The target was a peptidase inhibitor family I36 protein, or possibly one domain of it.

Target sequence: MPSRAAAWECDHGWFCAYDGPHGTQRLTAIYPSACGQIVNIGLEGKGDKMSSYWNRSDRAIWFLNWTGSTWDTLFVTGKYGHQYTVPSHADNKIDAIQLHCIP

Starting nanobody (VHH), numbered sequentially like the target: QVQLVESGGGLVQAGDSLRLSCAASGLTFNNYDVGWFRQAPGREREFVASIPRRTNTTYGTDSVKGRFAISRDNAKNTMYLQMNSLKPEDTAVYYCAAMDLRNRYYLLYYWGQGTQVTVSS

This is the structural model for those sequences.
């Protein structure tokens, strides 16, 4: 029988991403600790799976697709956001995120 | 030499509108992810709104959604932030930015010097 994991598991201050469209099957949870770094989820075997996210962090998040030579920005979300489903144009395309903390 | 120059800031009353401009030289805005950030006294610089390179799709942080609109005029190589229904909480220095996404490991930013927006109650 499939297990019933709690939806939208995400501690305050974290960015959380999920395979399910309503905050189920959490793929990753990231606490911002460094400025400007790109977290490449495609290399971790998690690429193309993100269907929903919740940015509880104090950083804006860039959602990125690697083209083979550069990152393309698919969309952006602001800090302390709401629970969202990934927009249709970005569904199954997100290879990485960046937690923005500039300066 | 890349230069980004903001203009249009000032002192306004709550509920007023204001339009910021950012003129670029040394780069073509359409080829960069571009956006606006702001910094209130004693706070970190925060994301306001952006347009990813070579798109007309815009994104904004939740606190300005429905009130602020970012746009880009490619013929003038100028970016705008239309700010409506201003609140005292919008008081900040506003910075335009262009982001270079060619580095695989981190973003490189070009920043303007900023323009002050003050909203009195």
């Amino acid at each position: 029988m499939p297990s019933r994991a709690a939806a939208w598991e995400c501690d305050h201050g974290w960015f959380c991403a999920y395979d399910g469209p309503h905050g189920t099957q959490r793929l990753t949870a990231i606490y911002p600790s460094a400025c400007g770094q790109i977290v490449n989820i495609g290399l971790e075997g998690k690429g193309d799976k993100m269907s929903s996210y919740w940015n509880r962090s104090d950083r804006a998040i860039w959602f990125l697709n690697w083209t083979g030579s550069t990152w393309d920005t698919l969309f952006v979300t602001g800090k302390y956001g709401h629970q969202y489903t990934v927009p249709s144009h970005a569904d199954n395309k997100i290879d990485a995120i960046q937690l923005h903390c500039i300066p | 030499q890349v230069q980004l120059v903001e203009s249009g800031g000032g002192l306004v009353q709550a509920g007023d509108s204001l339009r910021l401009s950012c003129a670029a030289s040394g780069l073509t805005f359409n080829n960069y992810d571009v956006g606006w950030f702001r910094q209130a006294p004693g706070r970190e610089r925060e994301f306001v709104a952006s347009i990813p390179r070579r798109t007309n799709t815009t994104y904004g942080t939740d606190s300005v959604k429905g009130r602020f609109a970012i746009s880009r005029d490619n013929a003038k190589n100028t970016m705008y932030l239309q700010m409506n229904s201003l609140k005292p909480e919008d008081t900040a220095v506003y910075y335009c930015a262009a982001m270079d996404l060619r580095n695989r490991y981190y973003l490189l930013y070009y920043w303007g010097q900023g323009t002050q927006v003050t909203v009195s109650s």

All structures and effects described here came from computational prediction, and none was checked by experiment.

The first design combined Tyr105Gly and Leu107Pro in the binder's CDR3 and was predicted to destabilize the complex. Neither it nor the starting nanobody could be placed on the target with confidence, so no contact explained the difference. The starting sequence remained the reference, the best design so far and the one on which changes were made.

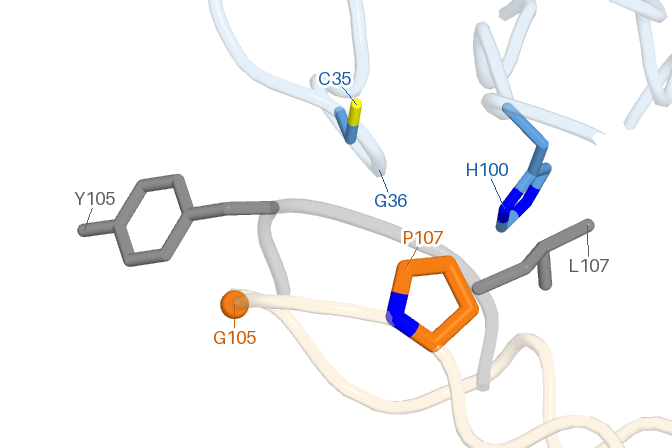
Leu107Pro and Tyr105Gly near target Cys35, Gly36 and His100, with the old binder laid onto the new pose, old side chains in gray, new ones in orange and target residues in blue. In every panel, a dashed line is a polar contact in that particular model; only those that persist from model to model count as bonds in the text.

Asp33Thr in CDR1, together with Leu107Phe, was also predicted to be destabilizing. The design removed a negative charge and enlarged a hydrophobic side chain, but its binding mode remained uncertain and the changes could not be judged separately. Both were dropped.

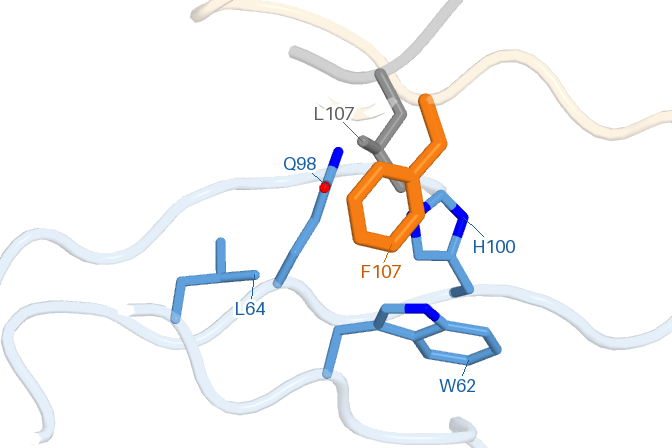
Leu107Phe with target Trp62, Leu64, Gln98 and His100.

Met99Ile in CDR3 was predicted to stabilize the complex greatly. The nanobody now adopted a well-defined pose, in which Ile99 packed against Trp62 on a target strand. Isoleucine is branched and less flexible than methionine, and may have provided a firmer hydrophobic surface for the indole ring. This design became the reference.

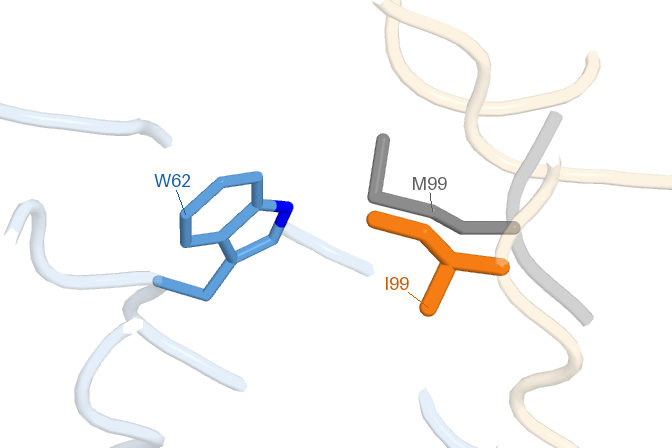
Met99Ile beside target Trp62.

Large destabilization was predicted for Arg53Glu in CDR2 combined with Arg104Tyr in CDR3. Arg53 had formed a salt bridge with target Asp72, whereas Glu53 made no steady contact, although binder Arg54 took over the pairing. Tyr104 retained the packing on target Trp66 and the backbone hydrogen bond to Trp71, and added packing on Trp71 and a hydrogen bond to Asn40. Binder Tyr105 lost its backbone hydrogen bond with target Ile38. Placing an acid near Asp72 was a plausible cause, but was not isolated, and neither change was kept.

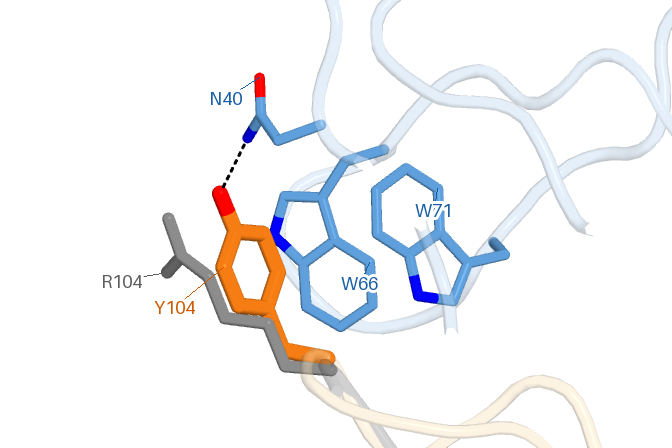
Arg104Tyr with target Asn40, Trp66 and Trp71.

Leu101Val in CDR3 was predicted to destabilize the complex strongly and was discarded. Leu101 had packed on target Trp71 and made hydrogen bonds through its backbone to Thr70 and Trp71. With valine, the pose was no longer reliable. The shorter side chain, branched close to the backbone, may have failed to reach the ring or disturbed the backbone pairing.

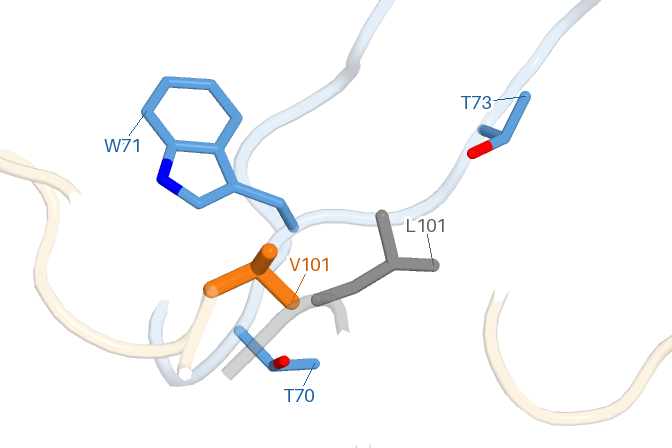
Leu101Val with target Thr70, Trp71 and Thr73.

Arg104Ile left the predicted stability essentially unchanged. Like arginine, isoleucine packed on target Trp66 and kept the backbone hydrogen bond to Trp71, suggesting that the positive charge was dispensable here. Binder framework residue Trp111 gained packing on target His100 and Pro103 without a net benefit, and the reference retained Arg104.

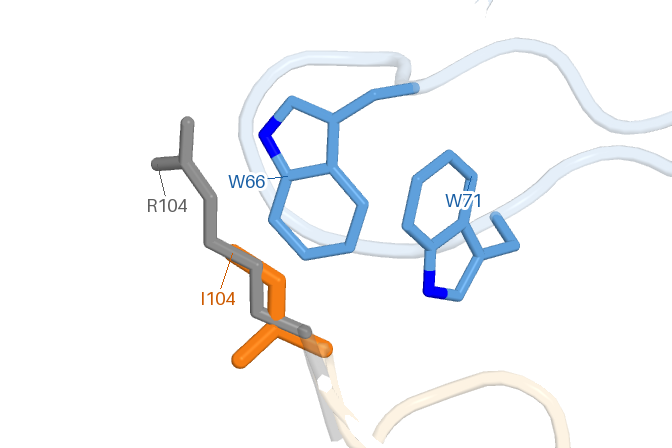
Arg104Ile with target Trp66 and Trp71.

Together, Leu101Phe and Leu107Asn were predicted to be strongly destabilizing. In the reference, Leu101 lay against target Trp71 and Leu107 against Ile38 and Gln98, but the new design had no dependable pose. A polar amide might have been poorly suited to the surface near Ile38, or the two side chains might have fitted badly together. The result could not be assigned to either change, and the pair was set aside.

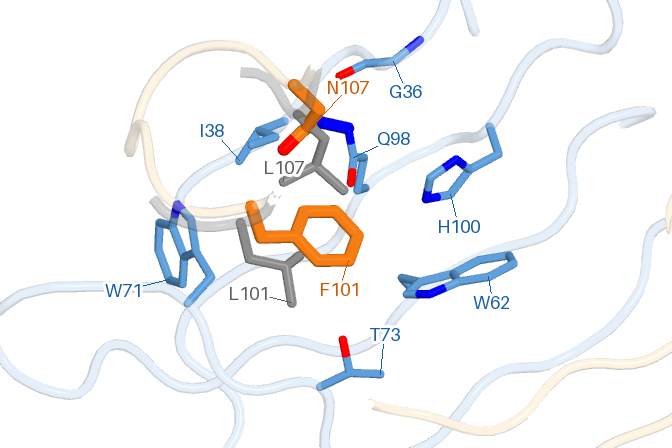
Leu101Phe and Leu107Asn with target Gly36, Ile38, Trp62, Trp71 and Gln98.

A different pair at the same positions, Leu101Arg and Leu107Ala, was predicted to stabilize the complex. Arg101 preserved the contacts of leucine while also packing on target Trp62 and hydrogen bonding to Gln98. Ala107 gave up Ile38, but packed on Gly36 and Gln98 and formed a backbone-to-backbone hydrogen bond with Gly36. Its small size may have let the loop approach more closely while leaving room for the longer arginine. Binder Arg45 also gained a backbone hydrogen bond to target His100, whereas Asp33 lost its bond to Trp62. Both changes entered the reference.

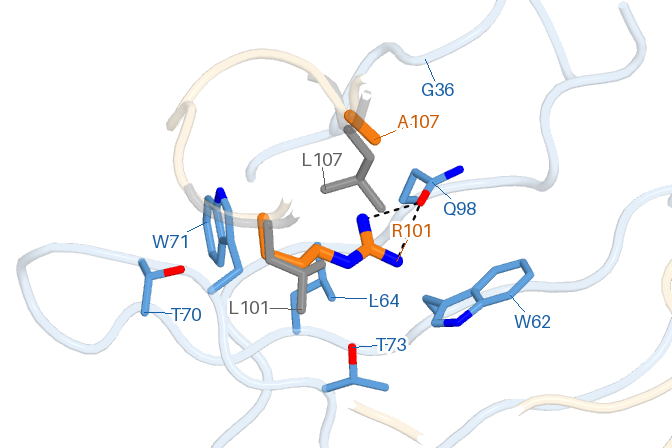
Leu101Arg and Leu107Ala with target Gly36, Trp62, Thr70, Trp71 and Gln98.

Asp33Phe with Pro52Ala in CDR2 produced a large predicted destabilization. Both original residues had contacted target Thr73, Asp33 by a hydrogen bond and Pro52 by packing. Phe33 packed on Trp62 instead, and Ala52 had no persistent contact. Binder Arg101 gained a hydrogen bond to Thr73, but this apparently did not compensate, and the reference was unchanged.

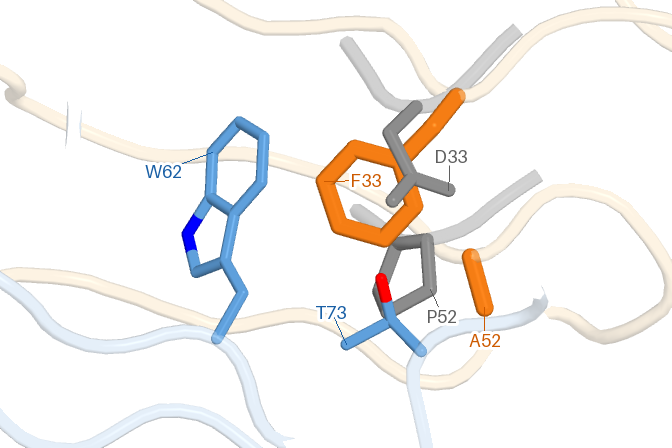
Asp33Phe and Pro52Ala with target Trp62 and Thr73.

Pro52Thr alone was predicted to destabilize the complex greatly, although threonine still packed on target Thr73. The neighboring binder Arg53 lost its contacts with Thr70 and the Trp71 backbone, and Arg45 lost its bond to His100, as had happened in the design containing Ala52. Binder Arg54 gained a salt bridge with Asp72. The ring of proline restricts the backbone, so its value may have lain in shaping CDR2. Pro52 was retained.

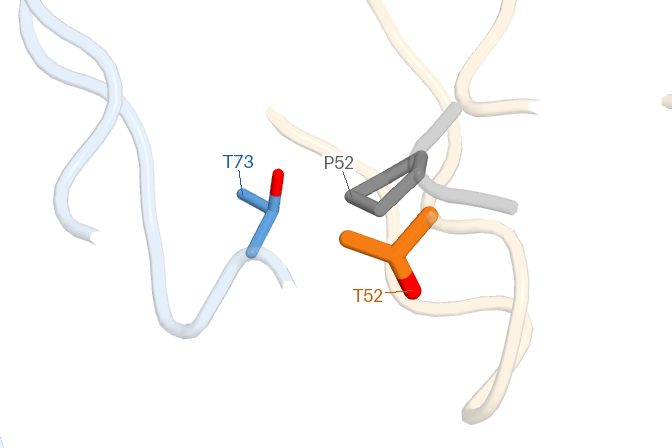
Pro52Thr beside target Thr73.

The complex was predicted to be destabilized by Tyr59Met in CDR2. Tyr59 had hydrogen bonded to the backbone of target Leu74 and packed on Phe75 and Val76, whereas methionine kept only the Phe75 contact. Tyrosine's combination of a broad ring and a hydroxyl probably suited this strand, which offered both hydrophobic side chains and an accessible backbone. The change was not adopted.

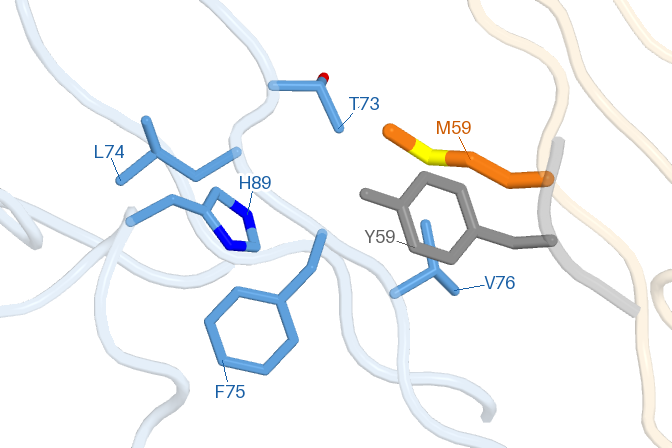
Tyr59Met with target Leu74, Phe75 and Val76.

Tyr109Leu in CDR3 was predicted to cause a large loss of stability. Tyrosine had hydrogen bonded to target Gln98 and packed on Gln98 and Cys101. Leucine, which has no polar side-chain group, lay against Trp62 and His100 instead. The framework contacts shifted too, with binder Phe37 leaving target His100 and binder Glu44 moving from Ile102 to a salt bridge with Lys79. Tyr109 thus appeared to help position this side of the nanobody, and it was kept.

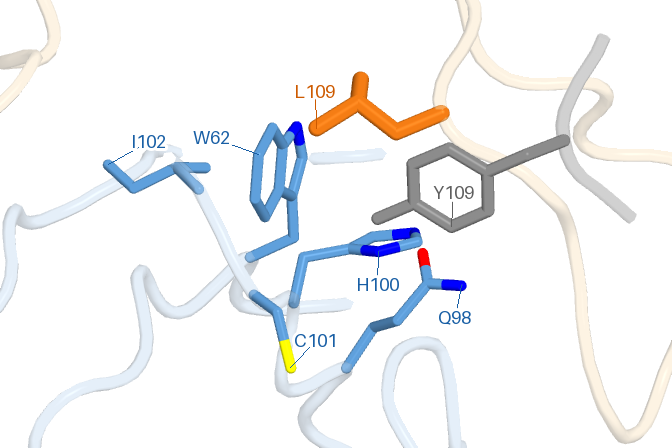
Tyr109Leu with target Trp62, Gln98, His100 and Cys101.

Combining Asp33Ala with Arg102His in CDR3 was predicted to destabilize the complex severely, and no reliable pose emerged. Asp33 had hydrogen bonded to target Thr73, while Arg102 had only grazed Trp66, Ser69 and Thr70. Loss of the aspartate was therefore the more obvious explanation, although an effect of histidine on the loop could not be excluded. Neither change was carried forward.

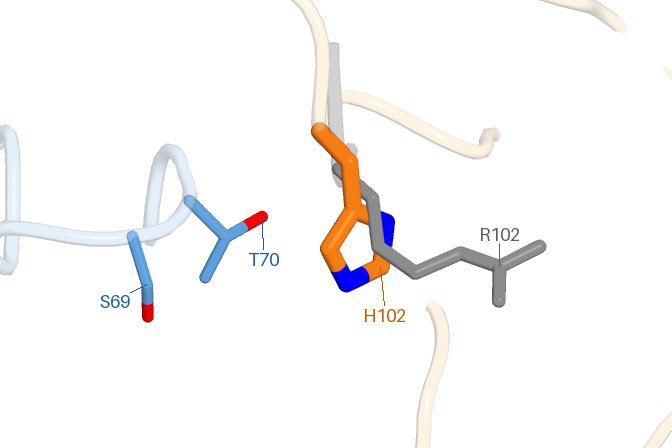
Arg102His with target Ser69 and Thr70.

Arg53Trp with Arg101Phe was predicted to be roughly neutral. Trp53 made only marginal contact with target Thr70, Trp71 and Asp72, and the salt bridge to Asp72 passed to binder Arg54. Phe101 lost the hydrogen bond to Gln98 but kept the backbone bonds and packed broadly on target Ile38, Trp62, Leu64, Trp71 and Gln98. A gain at one position may have offset a loss at the other. The reference stayed as it was.

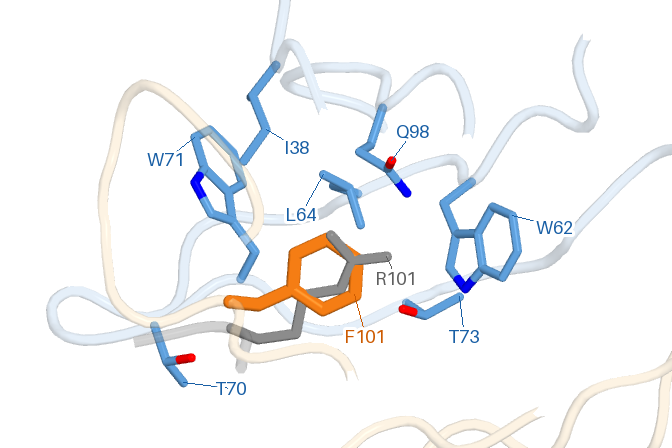
Arg101Phe with target Ile38, Trp62, Leu64, Trp71 and Gln98.

For Tyr59Ile with Arg101Tyr, the prediction was strong destabilization. Ile59 packed on target Val76 but lost Phe75 and the hydrogen bond to Leu74. Tyr101 kept the hydrogen bonds of arginine and packed on Ile38, Leu64 and Trp71, though not on Trp62. Binder Arg45 also lost its contacts with target His100 and Pro103. The earlier methionine result suggested that removing Tyr59 contributed, leaving the effect of Tyr101 unresolved. The design was rejected.

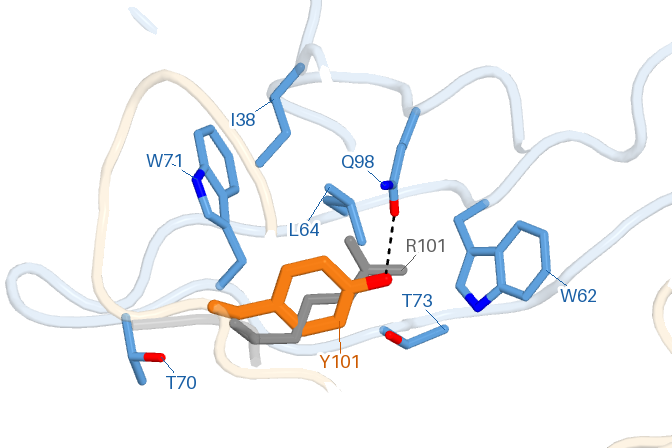
Arg101Tyr with target Ile38, Leu64, Trp71 and Gln98.

Asp33Ile, accompanied by the reversion Ile99Met, was predicted to be highly destabilizing. The changes replaced the residues that had hydrogen bonded to target Thr73 and packed on Trp62, and the pose became uncertain again. This agreed with the earlier benefit of Ile99, although the loss of Asp33 might also have been responsible. The reference kept both residues.

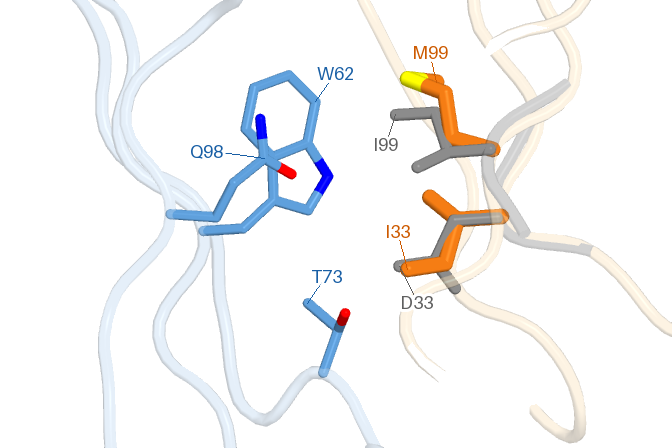
Asp33Ile and Ile99Met near target Trp62, Thr73 and Gln98, with the variant laid onto the earlier design's pose.

The design carrying Asp33Ser and Tyr59Gln was likewise predicted to destabilize the complex greatly. Ser33 made only slight contact with target Trp62 and Thr73, without the hydrogen bond of aspartate. Gln59 preserved the bond to the Leu74 backbone and the packing on Phe75, but lost Val76. In the binder framework, Glu46 lost its salt bridge with target Lys79 and Phe47 its packing on Ala60. Keeping polar groups at both positions was evidently insufficient, and both changes were dropped.

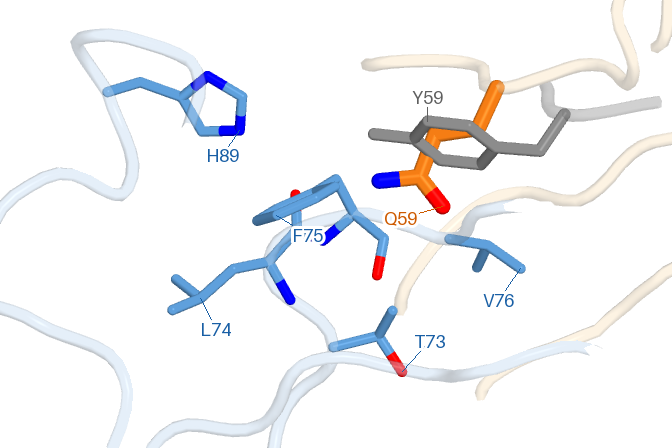
Tyr59Gln with target Leu74, Phe75 and Val76.

Arg53Tyr was predicted to destabilize the complex. Arginine had packed on target Thr70, hydrogen bonded to the Trp71 backbone and formed a salt bridge with Asp72, whereas tyrosine merely brushed Asp72. This single change supported a preference for a positive side chain opposite the aspartate, and Arg53 was retained.

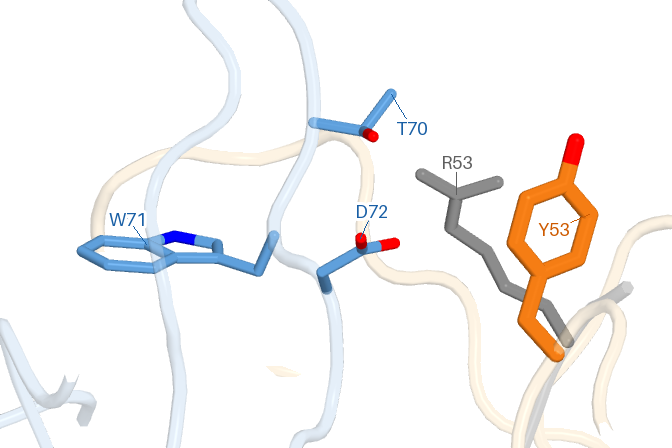
Arg53Tyr with target Thr70, Trp71 and Asp72.

Arg101Phe combined with Tyr105Glu was predicted to stabilize the complex. Phe101 again exchanged the hydrogen bond to target Gln98 for wider packing on Ile38, Trp62, Leu64, Trp71 and Gln98, with its backbone bonds intact. Glu105, like tyrosine, bonded to Ile38 through the backbone. Binder Asp33 regained its hydrogen bond to target Trp62, and Arg53 kept its salt bridge despite losing Thr70 and Trp71. The fit of the phenyl ring to a largely hydrophobic patch was a plausible explanation, but a contribution from Glu105 could not be separated. This design became the reference.

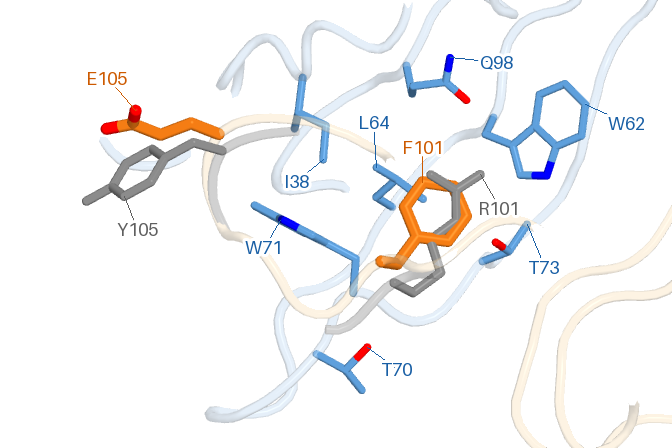
Arg101Phe and Tyr105Glu with target Ile38, Trp62, Leu64, Trp71 and Gln98.

That design was the best overall. It differed from the start by Met99Ile, Leu101Phe, Tyr105Glu and Leu107Ala, all in CDR3, and was predicted to form a far more stable complex with a confidently modelled interface.

Final sequence: QVQLVESGGGLVQAGDSLRLSCAASGLTFNNYDVGWFRQAPGREREFVASIPRRTNTTYGTDSVKGRFAISRDNAKNTMYLQMNSLKPEDTAVYYCAAIDFRNREYALYYWGQGTQVTVSS

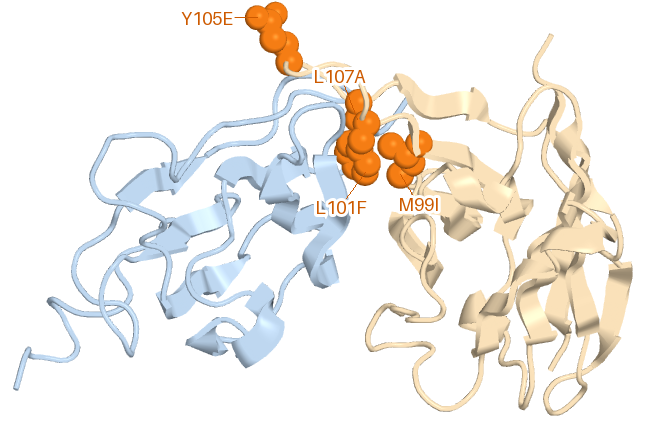
The final complex, with the target in pale blue, the binder in pale orange and the side chains that differ from the start as orange spheres.

Overall, the predictions favored a binder that covered the target's hydrophobic patch around Trp62 and Trp71 and secured it with hydrogen bonds. In CDR3, this meant isoleucine at position 99 and a large side chain at 101, where phenylalanine or arginine did well alongside a small alanine at 107. Tyr109 supplied both packing and hydrogen bonding at target Gln98 and Cys101. Backbone bonds joined the loop to target Gly36, Ile38, Thr70 and Trp71, and binder position 104 accepted either arginine or isoleucine against Trp66.

Outside CDR3, the predictions favored Asp33 and Pro52 at target Thr73, a positive Arg53 opposite Asp72, and Tyr59 along Leu74 to Val76. The framework also took part, with binder Glu46 paired with target Lys79 and Phe47 packed on Ala60, Trp62 and Val76, although these positions were never varied. The changes to avoid, according to the predictions, were valine at 101, a return to methionine at 99, and replacement of Pro52, Arg53, Tyr59 or Tyr109. Every design lacking Asp33 also fared worse, but each carried a second change, so the case for keeping it was less direct.